Client: My target is isochorismatase from Bacillus coahuilensis. Where does my 63-residue minibinder sit on it?

Target sequence: MKSSPKSYALLIIDCINSFQYKDGPLLRQRAKTIVSPILSLKEFAYEHKLPIIYVNDHYNLWKADLETIFEECKTPENKPFLEQLKPNDTDYFLIKPKHSAFYGTALHTLLHSKGIDTLIITGLVSNVCVLFSANDAFMRDFNVIVPSDSTVSLKDSDQEFALKMVNGTLGGQTPTCKELVISLSKGNT

Starting binder: MDLLEEIEEILRRLSKRDASYLTHELIILYGYYQQNGDPEEYEEYLRKIKEEAKEWAEARRKQ

A model of the two together, with the target as the first chain:
Amino acid sequence: MKSSPKSYALLIIDCINSFQYKDGPLLRQRAKTIVSPILSLKEFAYEHKLPIIYVNDHYNLWKADLETIFEECKTPENKPFLEQLKPNDTDYFLIKPKHSAFYGTALHTLLHSKGIDTLIITGLVSNVCVLFSANDAFMRDFNVIVPSDSTVSLKDSDQEFALKMVNGTLGGQTPTCKELVISLSKGNT
Amino acid sequence: MDLLEEIEEILRRLSKRDASYLTHELIILYGYYQQNGDPEEYEEYLRKIKEEAKEWAEARRKQ
Repeated sequence: MKSSPKSYALLIIDCINSFQYKDGPLLRQRAKTIVSPILSLKEFAYEHKLPIIYVNDHYNLWKADLETIFEECKTPENKPFLEQLKPNDTDYFLIKPKHSAFYGTALHTLLHSKGIDTLIITGLVSNVCVLFSANDAFMRDFNVIVPSDSTVSLKDSDQEFALKMVNGTLGGQTPTCKELVISLSKGNT
Repeated sequence: MDLLEEIEEILRRLSKRDASYLTHELIILYGYYQQNGDPEEYEEYLRKIKEEAKEWAEARRKQ
């Protein structure tokens, strides 16, 4: 007996980021490693028509739109990061008031309207917004995938904690981006 | 088995809502430990969460 095909969405959390805060420069350097994995997942998502949803802190720009938030976050130091991960016209963009991508946002309604049952959660930072969002997804009965190389924290120990919580308490998966793409490609056959 | 793994095992016996609530508390506790952490205080709070999880699991079993 075969299970029903899973419906996936790609979440990209807090990647429009100025890094202008304590420890921001350190996070900016570490975040360079998630760019290529996230771009690979976006390419897979476009190829398979999976929704891509950016969910981003508003940084007290309550009246701003995506373009304004993007331009306000840009600095000479983070420009390569921001430009590579800039949302495309077909990507969804949501503003979150708190850590979790679900709290106070239209995310759940959007996912429901598209029949999504599985979330691929990426972005910044692993043990905070990413982990809080994964926990909220778990509570709402979404299957959770947090690719281990598409999210990062300030410290390796924070990263290890976040991935352990996803694998353990949330019953989610933490493959590398490469492993995930391979697995999803085979599951479509 | 370390204390966090013991808690995880108990949480699997709870509803997703209850497990998610206690997981939220673990995330907060971890953040507190990283900023101001005394290892013994961290462990004490983990044991309190574990006892709460055990009580919730027992209550559900009797329903």

Consultant: On a mostly helical patch, where the target's hydrophobic L131, F132, F138, M139, F161 and M165 lie alongside polar N135 and charged D141, D158 and K164. The binder's first helix lies by K164, and its second runs from D141 to D158. Every structure and binding outcome here is computed, not measured.

Client: Does S20L hurt or help binding?

Consultant: It hurts, by prediction. The binder's S20, in helix 2, hydrogen-bonds to target N135 and rests against M139. The leucine design has no reliable placement. Leucine is larger and lacks a hydroxyl, so it probably suits this polar spot poorly.

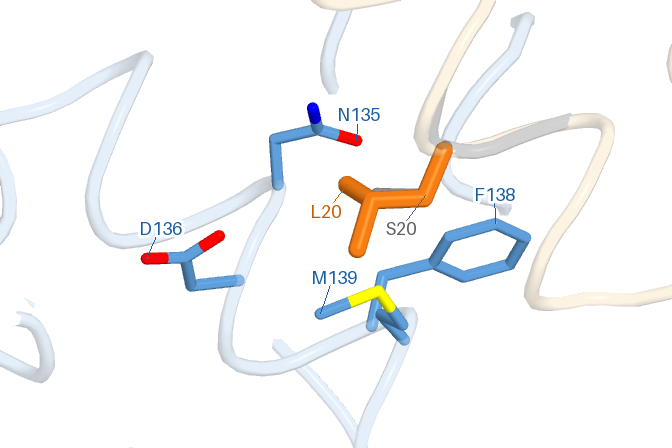
S20L overlaid on the earlier pose, with the old side chain gray, the new one orange, and target N135, F138 and M139 blue. Here and below, any dashes link polar atoms that lie close in one sampled model; a bond that most other predictions lack is treated as absent in the text.

Client: How does predicted affinity change with E5Y?

Consultant: It falls. The binder's E5, in helix 1, lies against target K164 and forms a salt bridge with it. With tyrosine the binding arrangement is uncertain, plausibly because a neutral ring cannot replace that charge pairing.

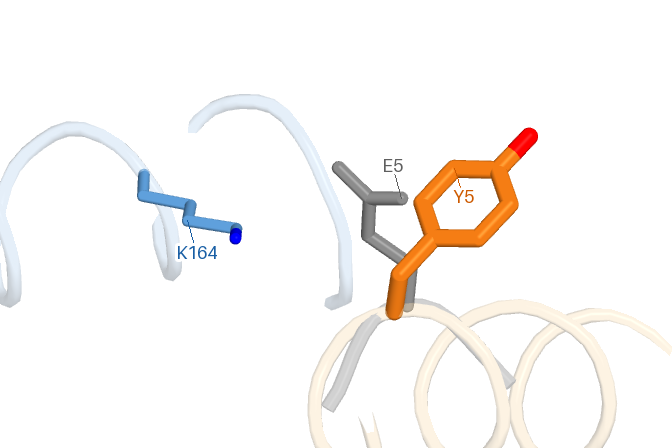
E5Y superimposed on the earlier pose, beside target K164.

Client: L4R+Y30W: keep or toss?

Consultant: Toss; predicted binding worsens. The binder's L4 nestles against target F161, K164 and M165, while its Y30 hydrogen-bonds to S157 and D158 and touches F161. No dependable pose emerges afterward. Charge in a greasy patch or an oversized ring could be responsible.

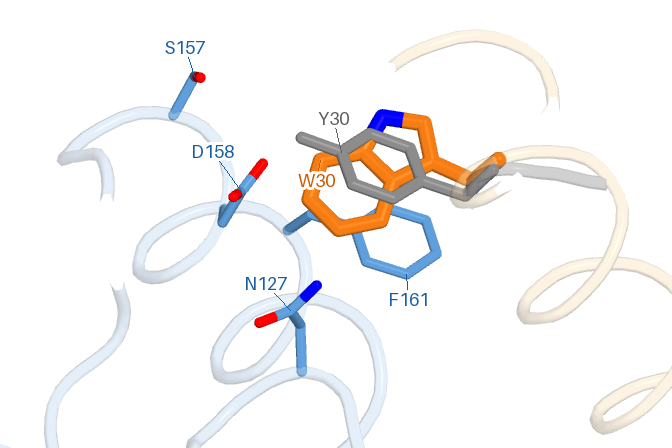
Y30W laid onto the earlier pose, with target S157, D158 and F161.

Client: Does the G31I design hold the target more tightly?

Consultant: Seemingly yes, and by a large predicted margin. The binder's G31, in helix 2, has no lasting contact, whereas isoleucine reaches target V128 and F132. It likely fills vacant hydrophobic space, and replacing glycine may also steady the helix. This becomes the current lead.

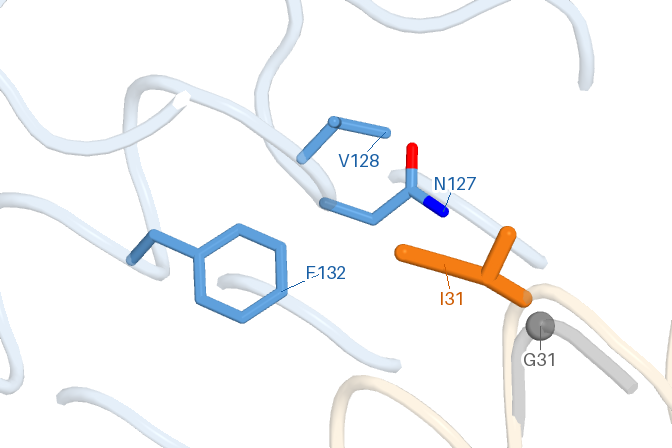
G31I with target N127, V128 and F132.

Client: Does adding K16H+S20F help or hurt?

Consultant: It is predicted to hurt badly. The binder's K16, in helix 2, leans on target F138 and pairs with D141, while its S20 bonds to N135. The new design cannot be placed with confidence. Mostly neutral histidine may forfeit the salt bridge, and phenylalanine may crowd N135.

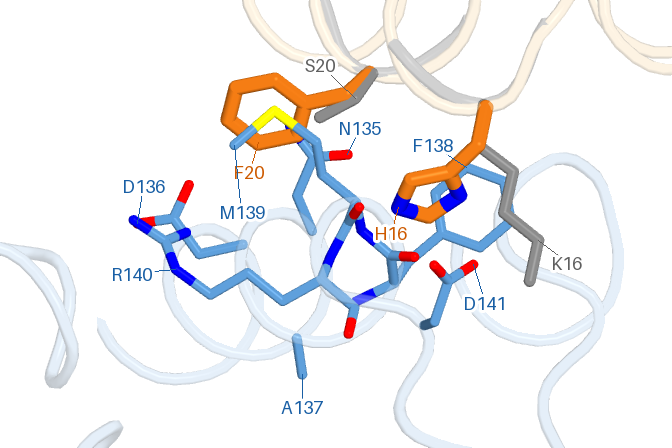
K16H+S20F overlaid on the earlier pose, with target N135, F138, M139 and D141.

Client: What happens to predicted affinity with R12E+K16R?

Consultant: It drops. The binder's R12, in helix 1, only grazes target G168, and glutamate there makes no steady contact. Its R16 keeps the D141 salt bridge and adds hydrogen bonds to the target backbone at F138 and F142. These contacts don't explain the decline.

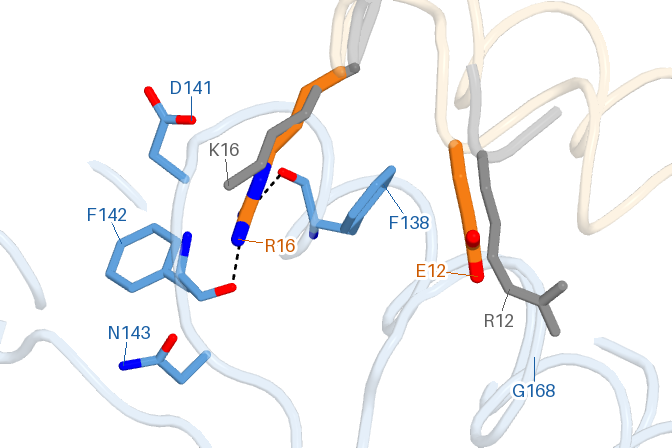
R12E+K16R with target F138, D141, F142 and G168.

Client: Should I keep or toss Y30S+I31T?

Consultant: Toss; modelled binding is far worse. In the current lead, Y30 engages target S157, D158 and F161, and I31 covers V128 and F132. The replacements yield no trustworthy pose. Serine may be too short, and threonine too small and polar for that hydrophobic surface.

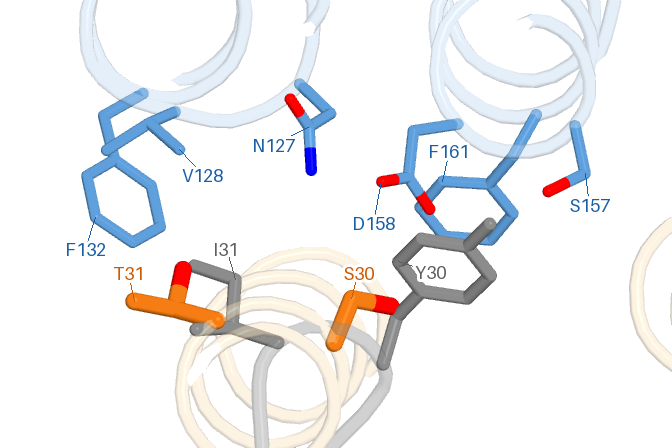
Y30S+I31T with target V128, F132, D158 and F161.

Client: Does L26R give a tighter grip?

Consultant: Seemingly not; the predicted grip loosens greatly. The binder's L26, in helix 2, sits against target M165, and with arginine the docking is unresolved. A long, charged side chain is probably costly to bury beside methionine.

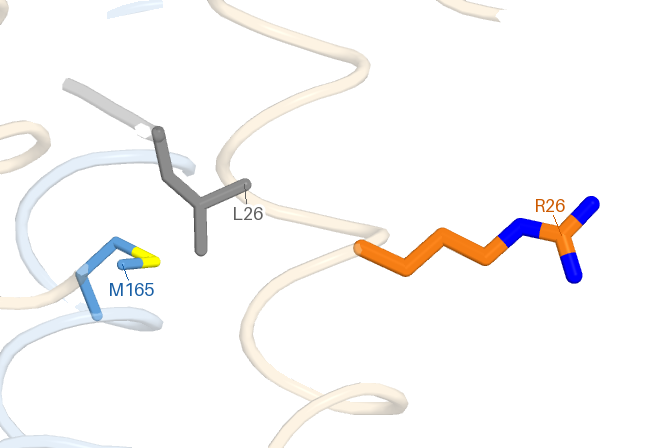
L26R superimposed on the earlier pose, beside target M165.

Client: Tell me whether T23G+Y30R hurts or helps.

Consultant: It hurts predicted binding severely. The binder's T23, in helix 2, touches target N135, and its Y30 ring lies on F161. No convincing complex results. Glycine may loosen the helix, and arginine, though it could pair with target D158, may fit less well than a ring.

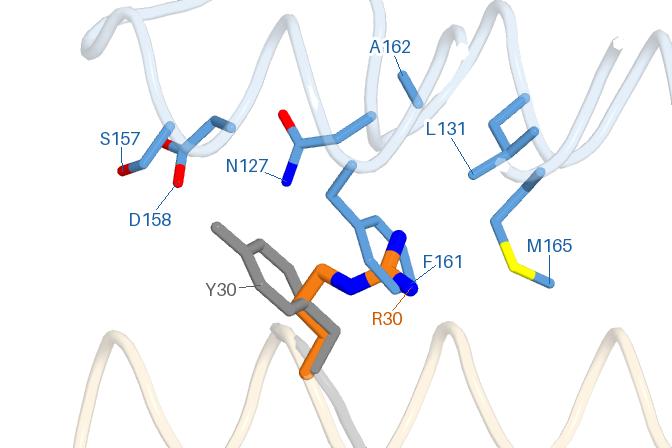
Y30R laid onto the earlier pose, with target S157, D158 and F161.

Client: Describe the change in predicted affinity from E5W+R12E.

Consultant: It falls steeply. In the current lead, E5 pairs with target K164 and R12 brushes G168; the new design's position is unclear. Losing the acid at position 5 would fit the E5Y result, though R12E may contribute.

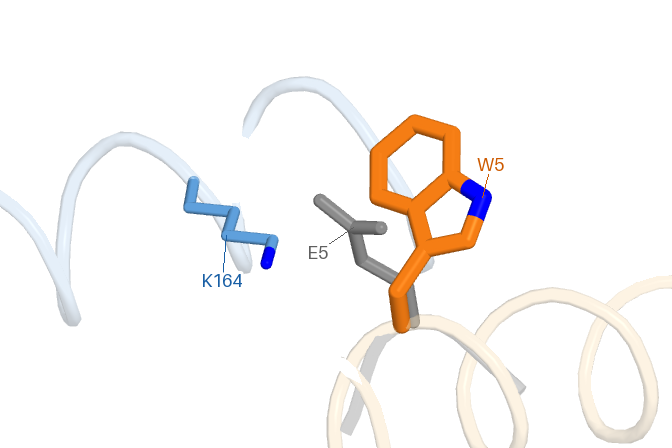
E5W beside target K164.

Client: T23V+Y30H: keep or toss, binding-wise?

Consultant: Keep; predicted binding improves. Like threonine, the binder's V23 touches target N135, but it also reaches M165, T169 and L170, plausibly because a methyl suits those surroundings better than a hydroxyl. Its H30 loses tyrosine's bonds to the target backbone, yet still hydrogen-bonds to D158, lies on F161 and now meets N127.

Elsewhere, binder E8 trades packing on target T169 for a hydrogen bond, and binder L26 leaves M165. Neither mutation can take sole credit, and both join G31I in the current lead.

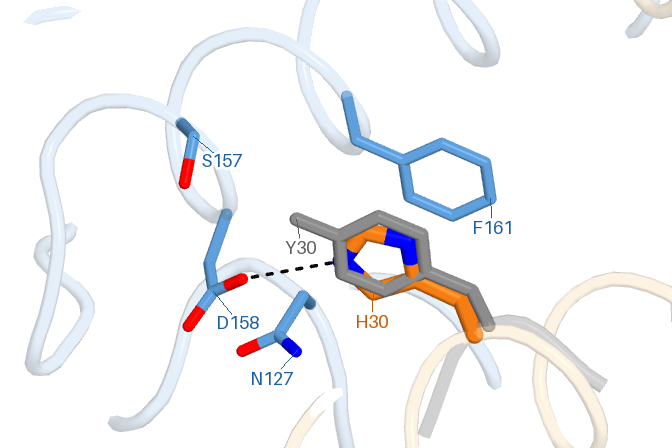
Y30H with target N127, S157, D158 and F161.

Client: Does A19G+V23P hold on more tightly?

Consultant: Apparently not; its modelled hold is far weaker. The binder's A19 only skims target F138, but its V23 is well embedded in the interface. The design finds no reliable pose. Glycine and proline both tend to destabilize helices, so helix 2 may be disrupted.

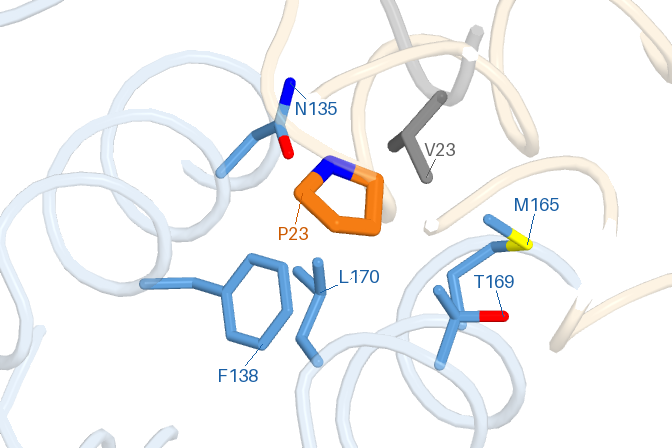
V23P overlaid on the earlier pose, with target N135, M165, T169 and L170.

Client: Is S20L+H30A a help or a hindrance?

Consultant: A major hindrance to predicted binding. The binder's S20 and H30 hydrogen-bond to target N135 and D158 respectively. Neither new side chain can do that, which may be why the placement becomes doubtful. S20L is also unfavorable alone in the starting design.

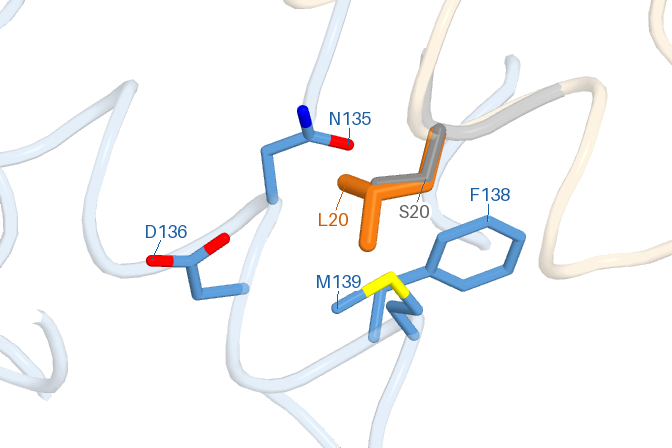
S20L superimposed on the earlier pose, with target N135, F138 and M139.

Client: Which way does predicted affinity move with E5D+Q34S?

Consultant: It rises. The binder's D5 gives up glutamate's packing against target K164 but keeps the salt bridge, while its L4 gains contact with that lysine and its E8 pairs with it too. In helix 2, Q34 simply rests on target D158, whereas S34 hydrogen-bonds to it and, through its own backbone, to K155. Shorter side chains may let these polar groups align better, though their shares can't be separated. Both enter the current lead.

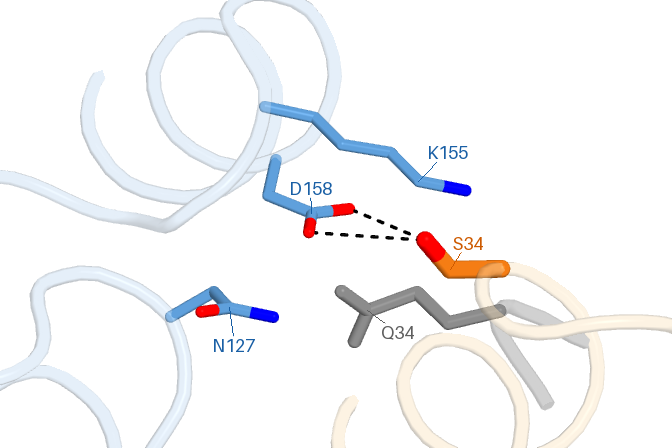
Q34S with target N127, K155 and D158.

Client: Would you keep or toss I27F+I31M?

Consultant: Toss; computed binding worsens sharply. In helix 2, F27 retains isoleucine's contacts with target L131 and F132 and adds N135, F161 and M165. The binder's M31 keeps target V128 but swaps F132 for H99. Meanwhile binder S20 loses F138, and V23 loses M165 and L170. The extra bulk may lever the helix away from its other contacts.

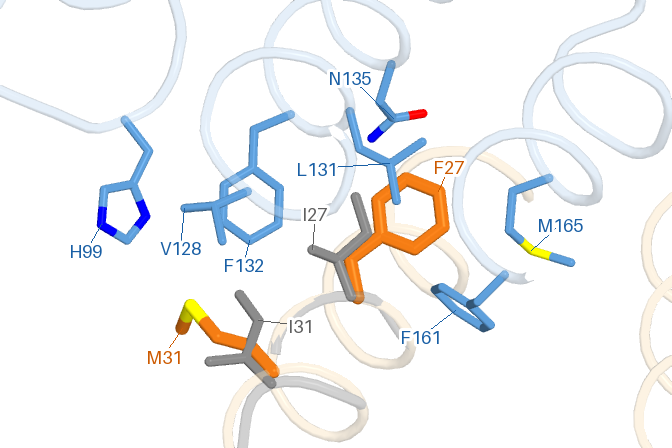
I27F+I31M with target H99, V128, L131, F132, F161 and M165.

Client: Does the H30L design grip more firmly?

Consultant: Seemingly not; it is expected to grip much more loosely. The binder's H30 hydrogen-bonds to target D158 and lies against F161, and leucine leaves no well-defined pose. Hydrophobicity alone probably cannot satisfy a position next to that acid.

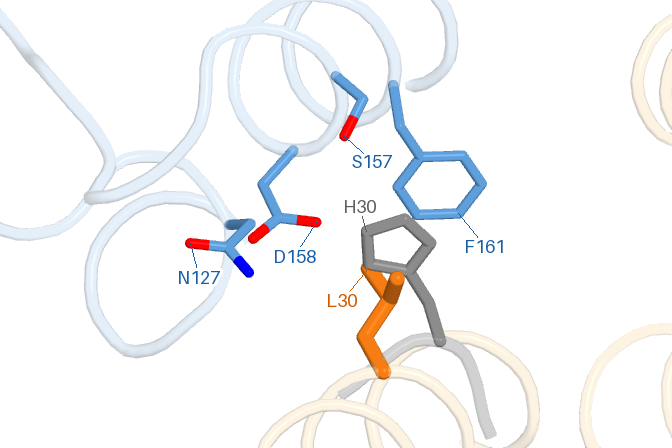
H30L with target N127, S157, D158 and F161.

Client: Which design is best overall, and what does this target want?

Consultant: The best carries E5D+T23V+Y30H+G31I+Q34S. It is predicted to bind far better than the start, with a confidently modelled interface.

Its sequence: MDLLDEIEEILRRLSKRDASYLVHELIILHIYYSQNGDPEEYEEYLRKIKEEAKEWAEARRKQ

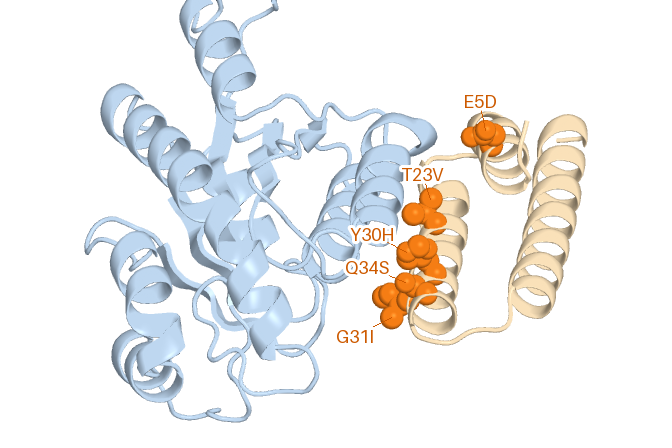
The whole final complex, with the target pale blue, the binder pale orange and side chains that differ from the start as orange spheres.

Consultant: The predictions favor a hydrophobic center of moderately sized binder side chains: V23 against target M165 and L170, I27 and I28 on F132, and I31 across V128 and F132. Only I31's benefit is shown in isolation. From helix 1, L4 adds packing on target F161 and M165, and L11 on T169.

Around that center, they favor matched polar groups on the binder: acids at 5 and 8 for target K164, lysine at 16 for D141, a small serine at 20 for N135, and a hydrogen-bonding ring at 30 with serine at 34 for D158.

They disfavor aromatics at binder position 5, bulk at 20, arginine at 26 and leucine at 30. Paired mutations also suggest avoiding glycine or proline within helix 2 and the combination of phenylalanine at 27 with methionine at 31, where new contacts come with the loss of existing ones.